Target, the H/ACA RNA-protein complex protein Gar1 from the TACK group of archaea: MSPRLVFNWVIVAILRRIGKILSAVPSGHFLASAEHVPKLGTLLFSSSGKELGRVEDVLGPVSSPFLLVRPHSNSVLPGAQLFVKRGRASERRNKIG

Starting antibody Fv: VH: QVQLQQSRAELARPGASVKMSCKASGYIFTGFNIQWVKQRPGQALEWIGYIDPNDGETKNNQKFKDKATLTADKSSSTAYMQLSSLTSDDSAVYYCARLDDDDDYWGQGTTLTVSS VL: DIVLTQSPAILSVTPGDSVSLSCRASQSVMKYLHWYQQRSHESPRLLITYANKLQSGIPSRFSGNGSGTDFTLNINSVETEDFGMYFCQQLTTLPFTFGGGTKLEIK

The two are predicted to dock like this:
């Protein structure tokens, strides 16, 4: 088993889908839908573990929240899926032995 | 290695429907959208739409709203496009693609020929 | 729909020439403009994202610039493998339209 394949499994195991990009806004931010609301400043990732940006604000009603996303220098596309890393407690709860 | 393998060439009559496939391998299928693109011989690329395989949501070009239906099957890691009410204008090569910021992966194309 | 107009439609050059391909958008697409190459009988290949970010594995003779409505793909010292079709695509507003293409051919 190559080290690269083992590393990819660990990244996949620790990522949680939280939403997707809806649109760009003129300030250079993105508006995203949120299935799960992360804390402000949380780093957002692709499913391959690439860092896409961070949560700058949470907007809208509690039942239908949106995220204002500050992209890093490599912009994200509308429709891009967004993931967060699971916490340390989440890693312990999900450990497989 | 990421691979998108498309179904074989199709020959169809006007008015029929066809359903072509795009089988993904080498990555987590539900983690990335699949885009569909049309190209007639010697012509420009036309964007048809994409599907999010995680939740099944689609975004379609309005031009193809009643023409193309996009679906995905998580269990087989396969995206599908059904084209309905075929006319000769639907004769083209159809590509599926996974388009990332830093990477792109294209299927080899499925040729559809619609003839009476 | 945002219309992308590529010019020229055909560009005939000798290997070693430097060229610029134009893509103009009917309204601002900010920097969300990608460039693709398509060689004969091949699937398209992404060259440039976000107007100016060169993709991994693409030779440095390719570069892009522009924002808003005016974009340029530059090829310094065209090589024989560079002949083919070039398309731009905007990714700000659905549908994510492509330009009509520029054919780069040997003179």
């Amino acid at each position: 088993m190559s080290p690269r394949l083992v590393f990819n499994w660990v990244i996949v195991a620790i990522l949680r889908r939280i939403g997707k990009i809806l649109s760009a806004v003129p300030s250079g931010h993105f508006l995203a839908s949120a299935e799960h609301v992360p804390k402000l400043g949380t780093l957002l990732f692709s499913s391959s573990g690439k860092e896409l940006g961070r949560v700058e604000d949470v907007l809208g009603p509690v039942s239908s929240p949106f995220l204002l996303v500050r992209p890093h220098s490599n912009s994200v596309l509308p429709g891009a899926q967004l993931f967060v890393k699971r916490g340390r407690a989440s890693e312990r709860r999900n450990k497989i032995g | 290695q990421v691979q998108l393998q498309q179904s074989r060439a199709e020959l169809a009559r006007p008015g029929a429907s066809v359903k072509m496939s795009c089988k993904a391998s080498g990555y987590i299928f539900t983690g990335f959208n699949i885009q569909w693109v049309k190209q007639r011989p010697g012509q420009a690329l036309e964007w048809i739409g994409y599907i999010d395989p995680n939740d099944g949501e689609t975004k379609n070009n309005q031009k193809f709203k009643d023409k193309a239906t996009l679906t995905a099957d998580k269990s087989s890691s396969t995206a599908y496009m059904q084209l309905s009410s075929l006319t000769s204008d639907d004769s083209a090569v159809y590509y599926c693609a996974r388009l990332d910021d830093d990477d792109d992966y294209w299927g080899q194309g499925t040729t559809l020929t619609v003839s009476s | 729909d945002i219309v992308l107009t590529q010019s020229p439609a055909i560009l005939s050059v000798t290997p070693g020439d430097s060229v610029s391909l134009s893509c103009r958008a009917s309204q601002s697409v900010m920097k969300y403009l990608h460039w693709y190459q398509q060689r004969s009988h091949e699937s398209p290949r992404l060259l440039i994202t976000y107007a100016n970010k060169l993709q991994s594995g693409i030779p440095s003779r390719f570069s892009g610039n522009g924002s808003g409505t005016d974009f340029t793909l530059n090829i310094n010292s065209v090589e024989t493998e560079d002949f083919g079709m070039y398309f731009c695509q905007q990714l700000t507003t659905l549908p994510f339209t492509f330009g009509g293409g520029t054919k780069l051919e040997i003179k």

The site includes the target's strand residues R17, K20, G79 and Q81, the helical V12, and loops carrying S47, K50 and N74 to P78. Numbering runs sequentially along each chain. Binder residues are marked heavy or light, and unmarked residues belong to the target. Every structure and change in binding described here comes from computation, not experiment.

## Variant 1: Light-chain aromatics

Problem. Light Y50 lies against S75 and L77 and hydrogen-bonds to the S75 backbone, while light F96 rests on P78. What does light Y50E/F96Y do?

Solution. It is predicted to bind worse, so the starting design remains the running best. Light E50 bonds to the V76 backbone but loses the ring's packing, and light Y96 only grazes P78 and G79. Reduced nonpolar contact is a plausible cause.

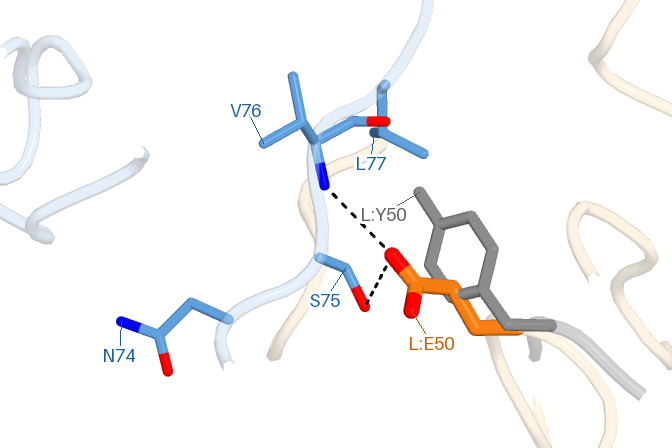
Light Y50E beside N74 to L77, with the old side chain gray, the new one orange and target residues blue. Here and below, any dashes link polar atoms that lie close in one sampled model; the description keeps to bonds found in a majority of the models.

## Variant 2: CDR-H2

Problem. Heavy Y50 brushes P78 and G79, and heavy E57 forms a salt bridge with K20. How does heavy Y50L/E57V fare?

Solution. The calculation strongly disfavors it and finds no reliable binding arrangement. Valine cannot pair with K20, which may matter, but the aromatic ring disappears too.

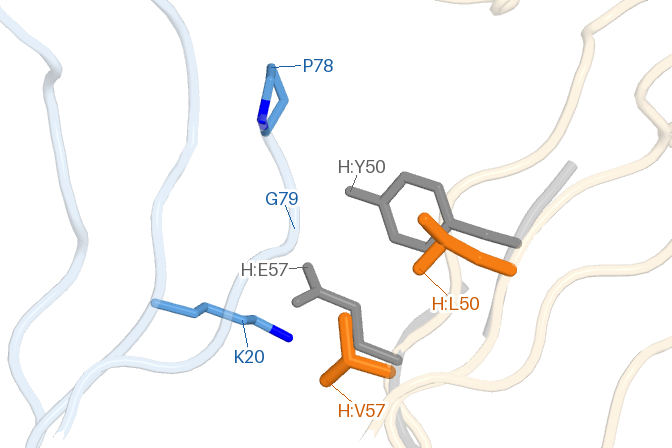
Heavy E57V and Y50L with K20, P78 and G79.

## Variant 3: Proline and aspartate

Problem. Heavy N33 hydrogen-bonds to Q81 and the G79 backbone, and heavy E57 pairs with K20. What follows from heavy N33P/E57D?

Solution. Predicted affinity decreases sharply, and the placement of the antibody becomes uncertain. Proline cannot donate hydrogen bonds and constrains the backbone, while aspartate keeps the charge with less reach. Either could be responsible.

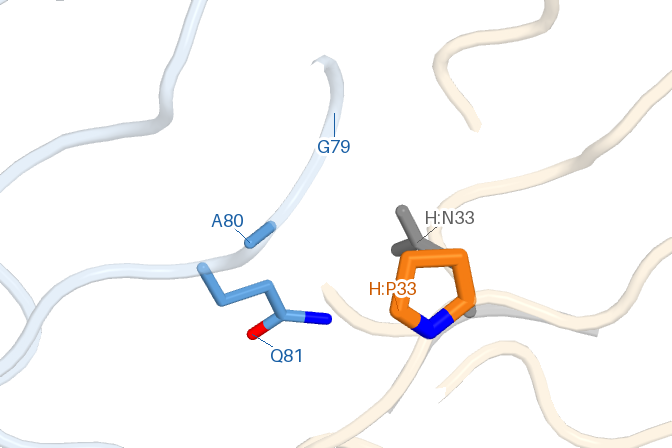
Heavy N33P, laid onto the earlier design's pose, near G79, A80 and Q81.

## Variant 4: Close relatives

Problem. Heavy D55 pairs with R17 and K20 but sits near the like-charged E35. Light Y50 bonds to the S75 backbone. What about heavy D55E/light Y50F?

Solution. This variant is inferior by the score. Heavy E55 keeps the same charged neighbors, and light F50 packs along N74 to L77 without the hydrogen bond. The missing hydroxyl or the longer acid may account for the loss.

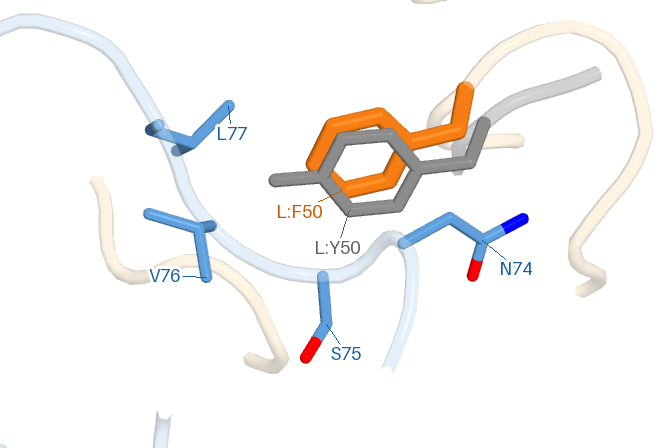
Light Y50F alongside N74, S75, V76 and L77.

## Variant 5: A leucine isomer

Problem. Heavy L99 makes only glancing contact with L77. Does heavy L99I change anything?

Solution. It is predicted to diminish binding. Isoleucine touches L77 just as lightly, and heavy D52 gains packing on K20, so the contacts do not explain the result.

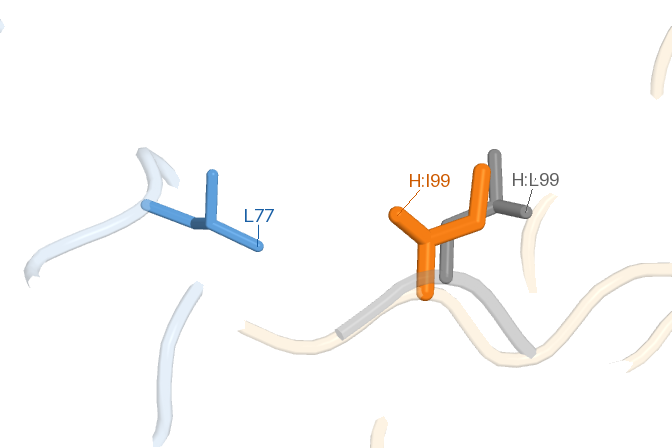
Heavy L99I next to L77.

## Variant 6: CDR-H2 and CDR-H3

Problem. Heavy E57 pairs with K20, and heavy L99 skims L77. What is the effect of heavy E57R/L99P?

Solution. Predicted binding is far worse, with no dependable model of the complex. Arginine would be expected to repel K20, and proline may also distort CDR-H3.

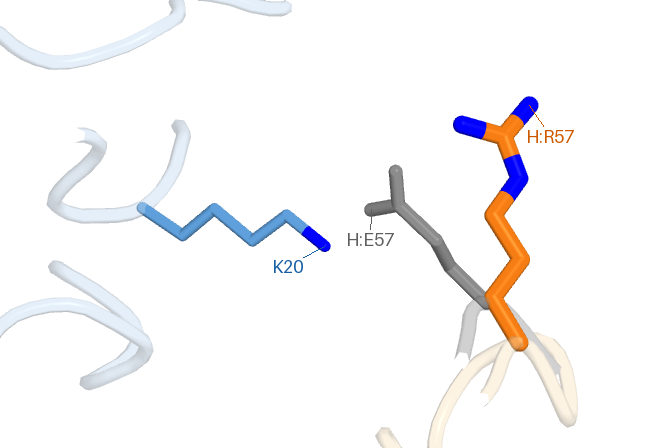
Heavy E57R with K20.

## Variant 7: The CDR-H3 aspartates

Problem. Heavy D101 and D102 both form salt bridges with K50. How does heavy D101S/D102G compare?

Solution. It is disfavored by the calculation. Heavy S101 packs against K50 and S75 and bonds to K50 through its backbone, while heavy G102 hardly reaches S75. Heavy I28 also loses V12. Leaving K50 without an acidic partner here is a likely cost.

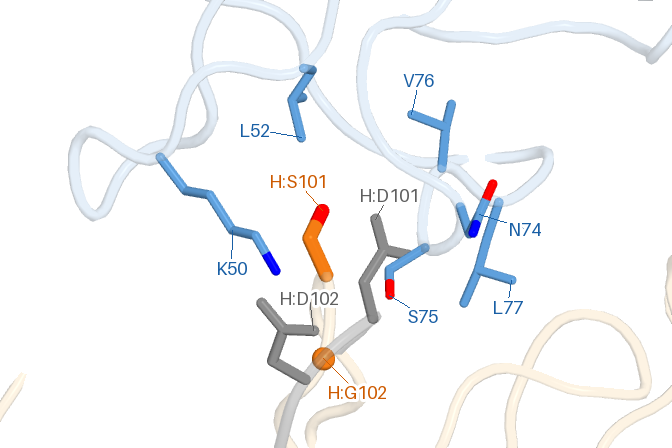
Heavy D101S and D102G amid K50, L52 and N74 to L77.

## Variant 8: Tryptophan and phenylalanine

Problem. Light Y32 packs against A24 and F30, and heavy E57 pairs with K20. Where does heavy E57W/light Y32F lead?

Solution. It is far inferior by the score, and no trustworthy pose emerges. Every replacement of heavy E57 has now gone this way, suggesting that glutamate matters, although each came with another substitution.

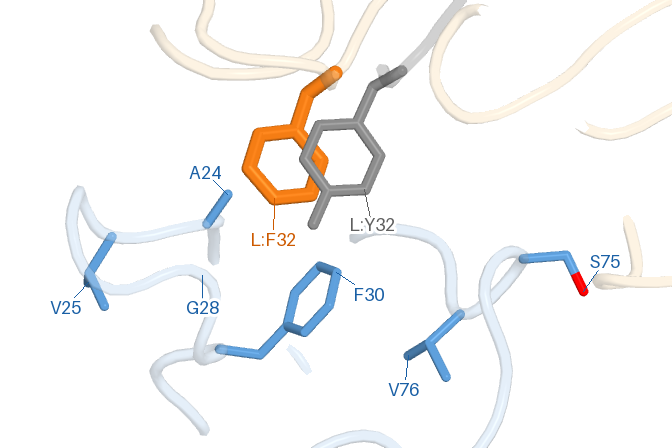
Light Y32F among A24, V25, G28, F30, S75 and V76.

## Variant 9: Beside R17

Problem. Heavy N54 lies against R17. What happens with heavy N54F?

Solution. Predicted affinity increases, making this the running best. Phenylalanine packs on the same arginine, and as the only substitution it earns the credit. Its ring probably offers a broader surface for arginine's aliphatic stem and flat, charged tip.

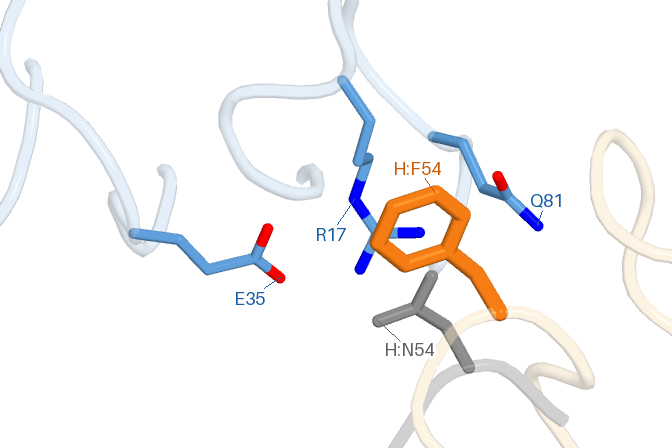
Heavy N54F with R17, E35 and Q81.

## Variant 10: Aspartates in separate loops

Problem. Heavy D52 pairs with R17 and K20 and hydrogen-bonds to Q81. Heavy D101 pairs with K50 and touches S75. What comes of heavy D52Y/D101L?

Solution. The variant is predicted to bind much worse and cannot be placed with confidence. A bulky, neutral tyrosine plausibly disrupts the polar network around heavy D52, though the leucine's share is unknown.

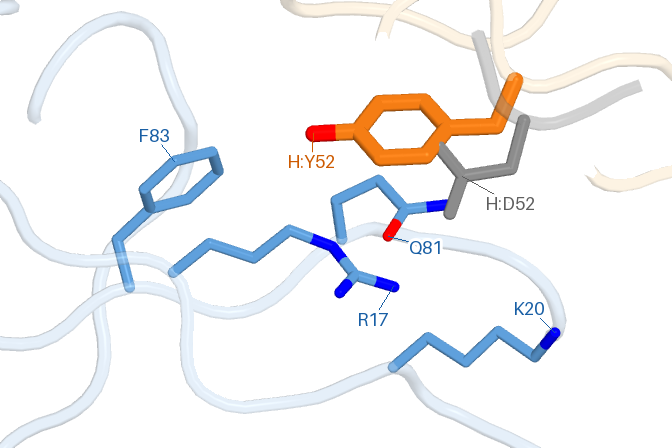
Heavy D52Y near R17, K20, Q81 and F83.

## Variant 11: Both CDR3 loops

Problem. Heavy D101 contacts K50 and S75, while light T92 grazes P78. How does heavy D101P/light T92V fare?

Solution. The calculation favors it, and both substitutions join the running best. Heavy P101 gives up the salt bridge and packs on S75 and L77, while light V92 still only skims P78. Heavy L99 and light F96 gain packing on L77 as light Y50 loses it, and light Y32 gains V76. This nonpolar contact may outweigh the lost charge, especially since heavy D102 remains to partner K50, but neither substitution is tested alone.

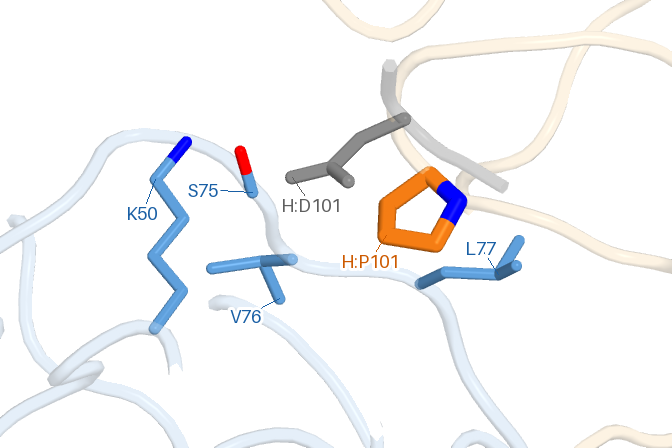
Heavy D101P with K50, S75, V76 and L77.

## Variant 12: Adding hydroxyls

Problem. Heavy F32 rests on S47, and heavy F54 on R17. What does heavy F32Y/F54Y do?

Solution. Predicted affinity decreases. Heavy Y32 hydrogen-bonds to S47, and heavy Y54 stays against R17. Packing is reshuffled elsewhere, and heavy D102 loses a hydrogen bond to S75. The new bond may not repay the cost of taking hydroxyls out of water.

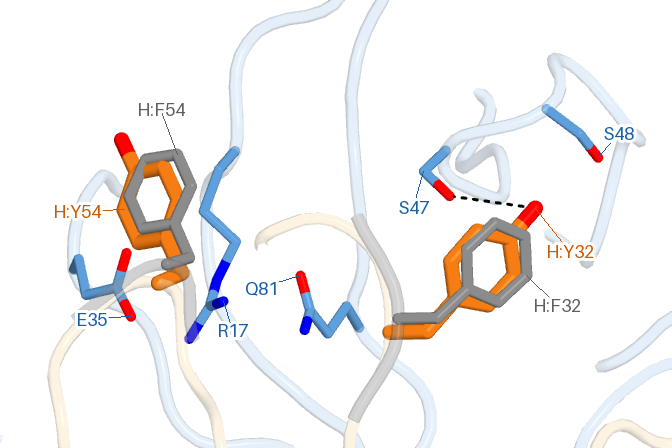
Heavy F32Y and F54Y with R17, E35, S47, S48 and Q81.

## Variant 13: Between opposite charges

Problem. Heavy Y50 lightly touches P78 and G79. Heavy D55 pairs with R17 and K20, close to E35. What about heavy Y50F/D55R?

Solution. It is predicted to diminish binding greatly, leaving the pose unresolved. Repulsion from R17 and K20 probably exceeds any attraction to E35. However, both variants that replace heavy Y50 fare very poorly, so that change may contribute.

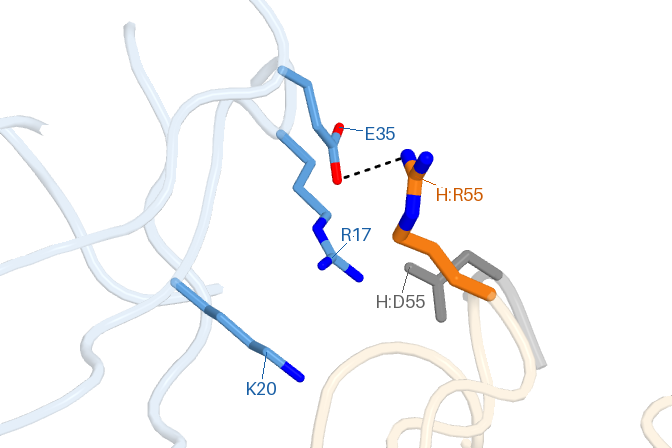
Heavy D55R among R17, K20 and E35.

## Variant 14: CDR-H1 and CDR-L3

Problem. Heavy G31 bonds to S47 through its backbone, and light F96 packs on L77 and P78. What follows from heavy G31R/light F96L?

Solution. It is superior by the score and becomes the running best. Heavy R31 keeps the S47 bond, packs on V12 and F83, and hydrogen-bonds to the backbones of V12 and L15. Light L96 retains P78 but not L77. Heavy I28 gains N8 and light M30 gains V25 and P26, while heavy L99 loses L77 and heavy D102 its bond to S75. Arginine's reach is a plausible explanation, though the leucine may also help.

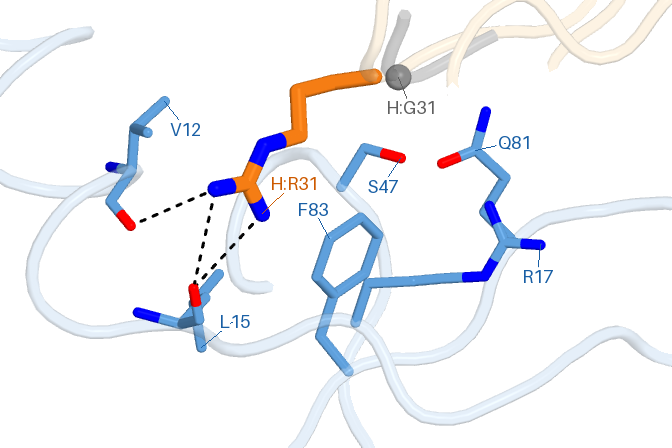
Heavy G31R with V12, L15, R17, S47, Q81 and F83.

## Variant 15: Tyrosine and proline

Problem. Heavy D55 pairs with R17 and K20 near E35, and light L96 rests on P78. How does heavy D55Y/light L96P compare?

Solution. It is predicted to bind worse. Heavy Y55 packs on R17 and E35 and hydrogen-bonds to E35, but its salt bridges are gone, as is that between heavy D52 and K20. Light P96 makes no lasting contact. These losses probably outweigh the relief of repulsion from E35.

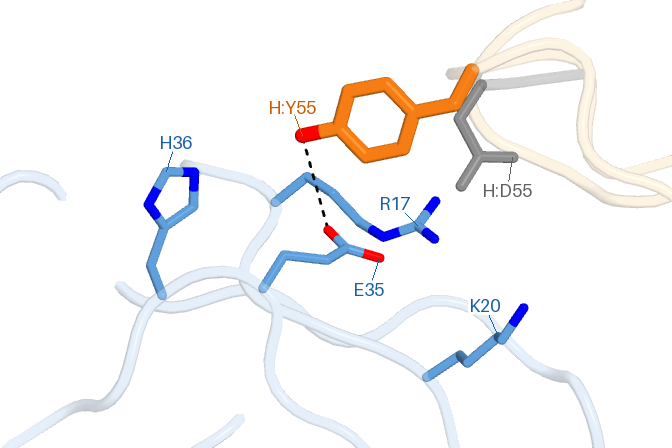
Heavy D55Y near R17, K20, E35 and H36.

## Variant 16: Aspartate and tyrosine

Problem. Heavy F54 packs on R17, and light L96 on P78. What is the effect of heavy F54D/light L96Y?

Solution. The calculation disfavors it, so the running best stands. Heavy D54 forms a salt bridge with R17 but lies near E35. Light Y96 keeps P78, while light L94 loses it and light V92 loses a backbone bond to A24. Repulsion, loss of the heavy-chain ring or a shifted CDR-L3 could each offset the new bridge.

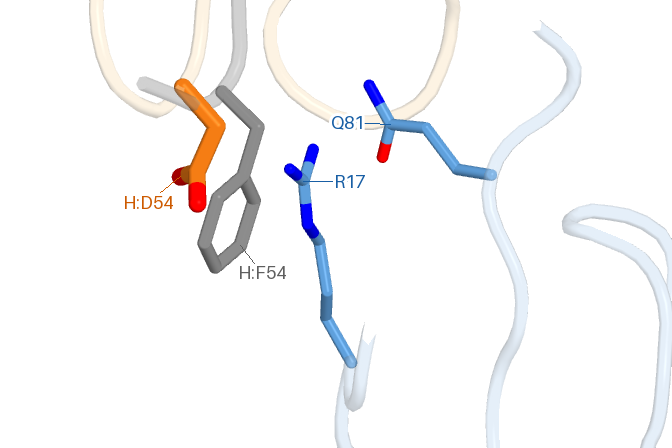
Heavy F54D beside R17 and Q81.

## What the predictions favor

The overall best is variant 14, carrying heavy G31R/N54F/D101P and light T92V/F96L: VH: QVQLQQSRAELARPGASVKMSCKASGYIFTRFNIQWVKQRPGQALEWIGYIDPFDGETKNNQKFKDKATLTADKSSSTAYMQLSSLTSDDSAVYYCARLDPDDDYWGQGTTLTVSS VL: DIVLTQSPAILSVTPGDSVSLSCRASQSVMKYLHWYQQRSHESPRLLITYANKLQSGIPSRFSGNGSGTDFTLNINSVETEDFGMYFCQQLVTLPLTFGGGTKLEIK

Its interface is modelled with confidence, and it is predicted to bind far better than the start.

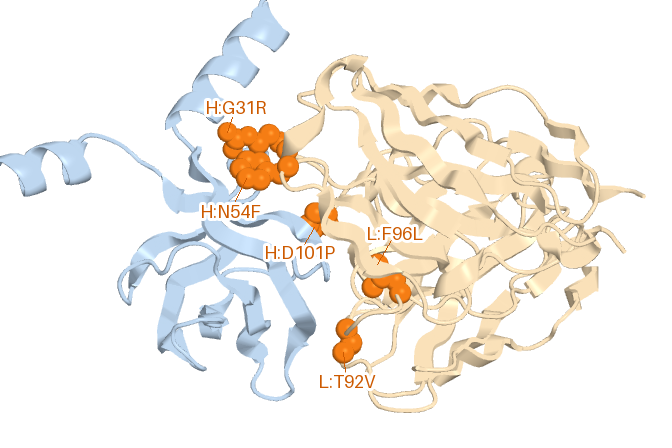
The final complex, with the target pale blue, the binder pale orange and side chains that differ from the start as orange spheres.

Around R17 and K20, the predictions favor keeping the acidic heavy D52, D55 and E57, with phenylalanine at heavy 54 against R17. Heavy N33 and the backbone of heavy T30 supply hydrogen bonds around G79 and Q81. A long side chain that donates hydrogen bonds, heavy R31, reaches V12, L15 and F83.

Along S75 to P78, they favor largely nonpolar packing from heavy P101 and light Y32, Y50, L91, L94 and L96, with heavy D102 retained for K50.

They argue against positive or bulky replacements for the CDR-H2 acids, removing both acids near K50, replacing either chain's Y50, and isoleucine at heavy 99. Proline depends on its setting, appearing in a favored variant at heavy 101 but in disfavored ones at heavy 33, heavy 99 and light 96. Most of these preferences come from paired substitutions, so the share of any one position remains an inference.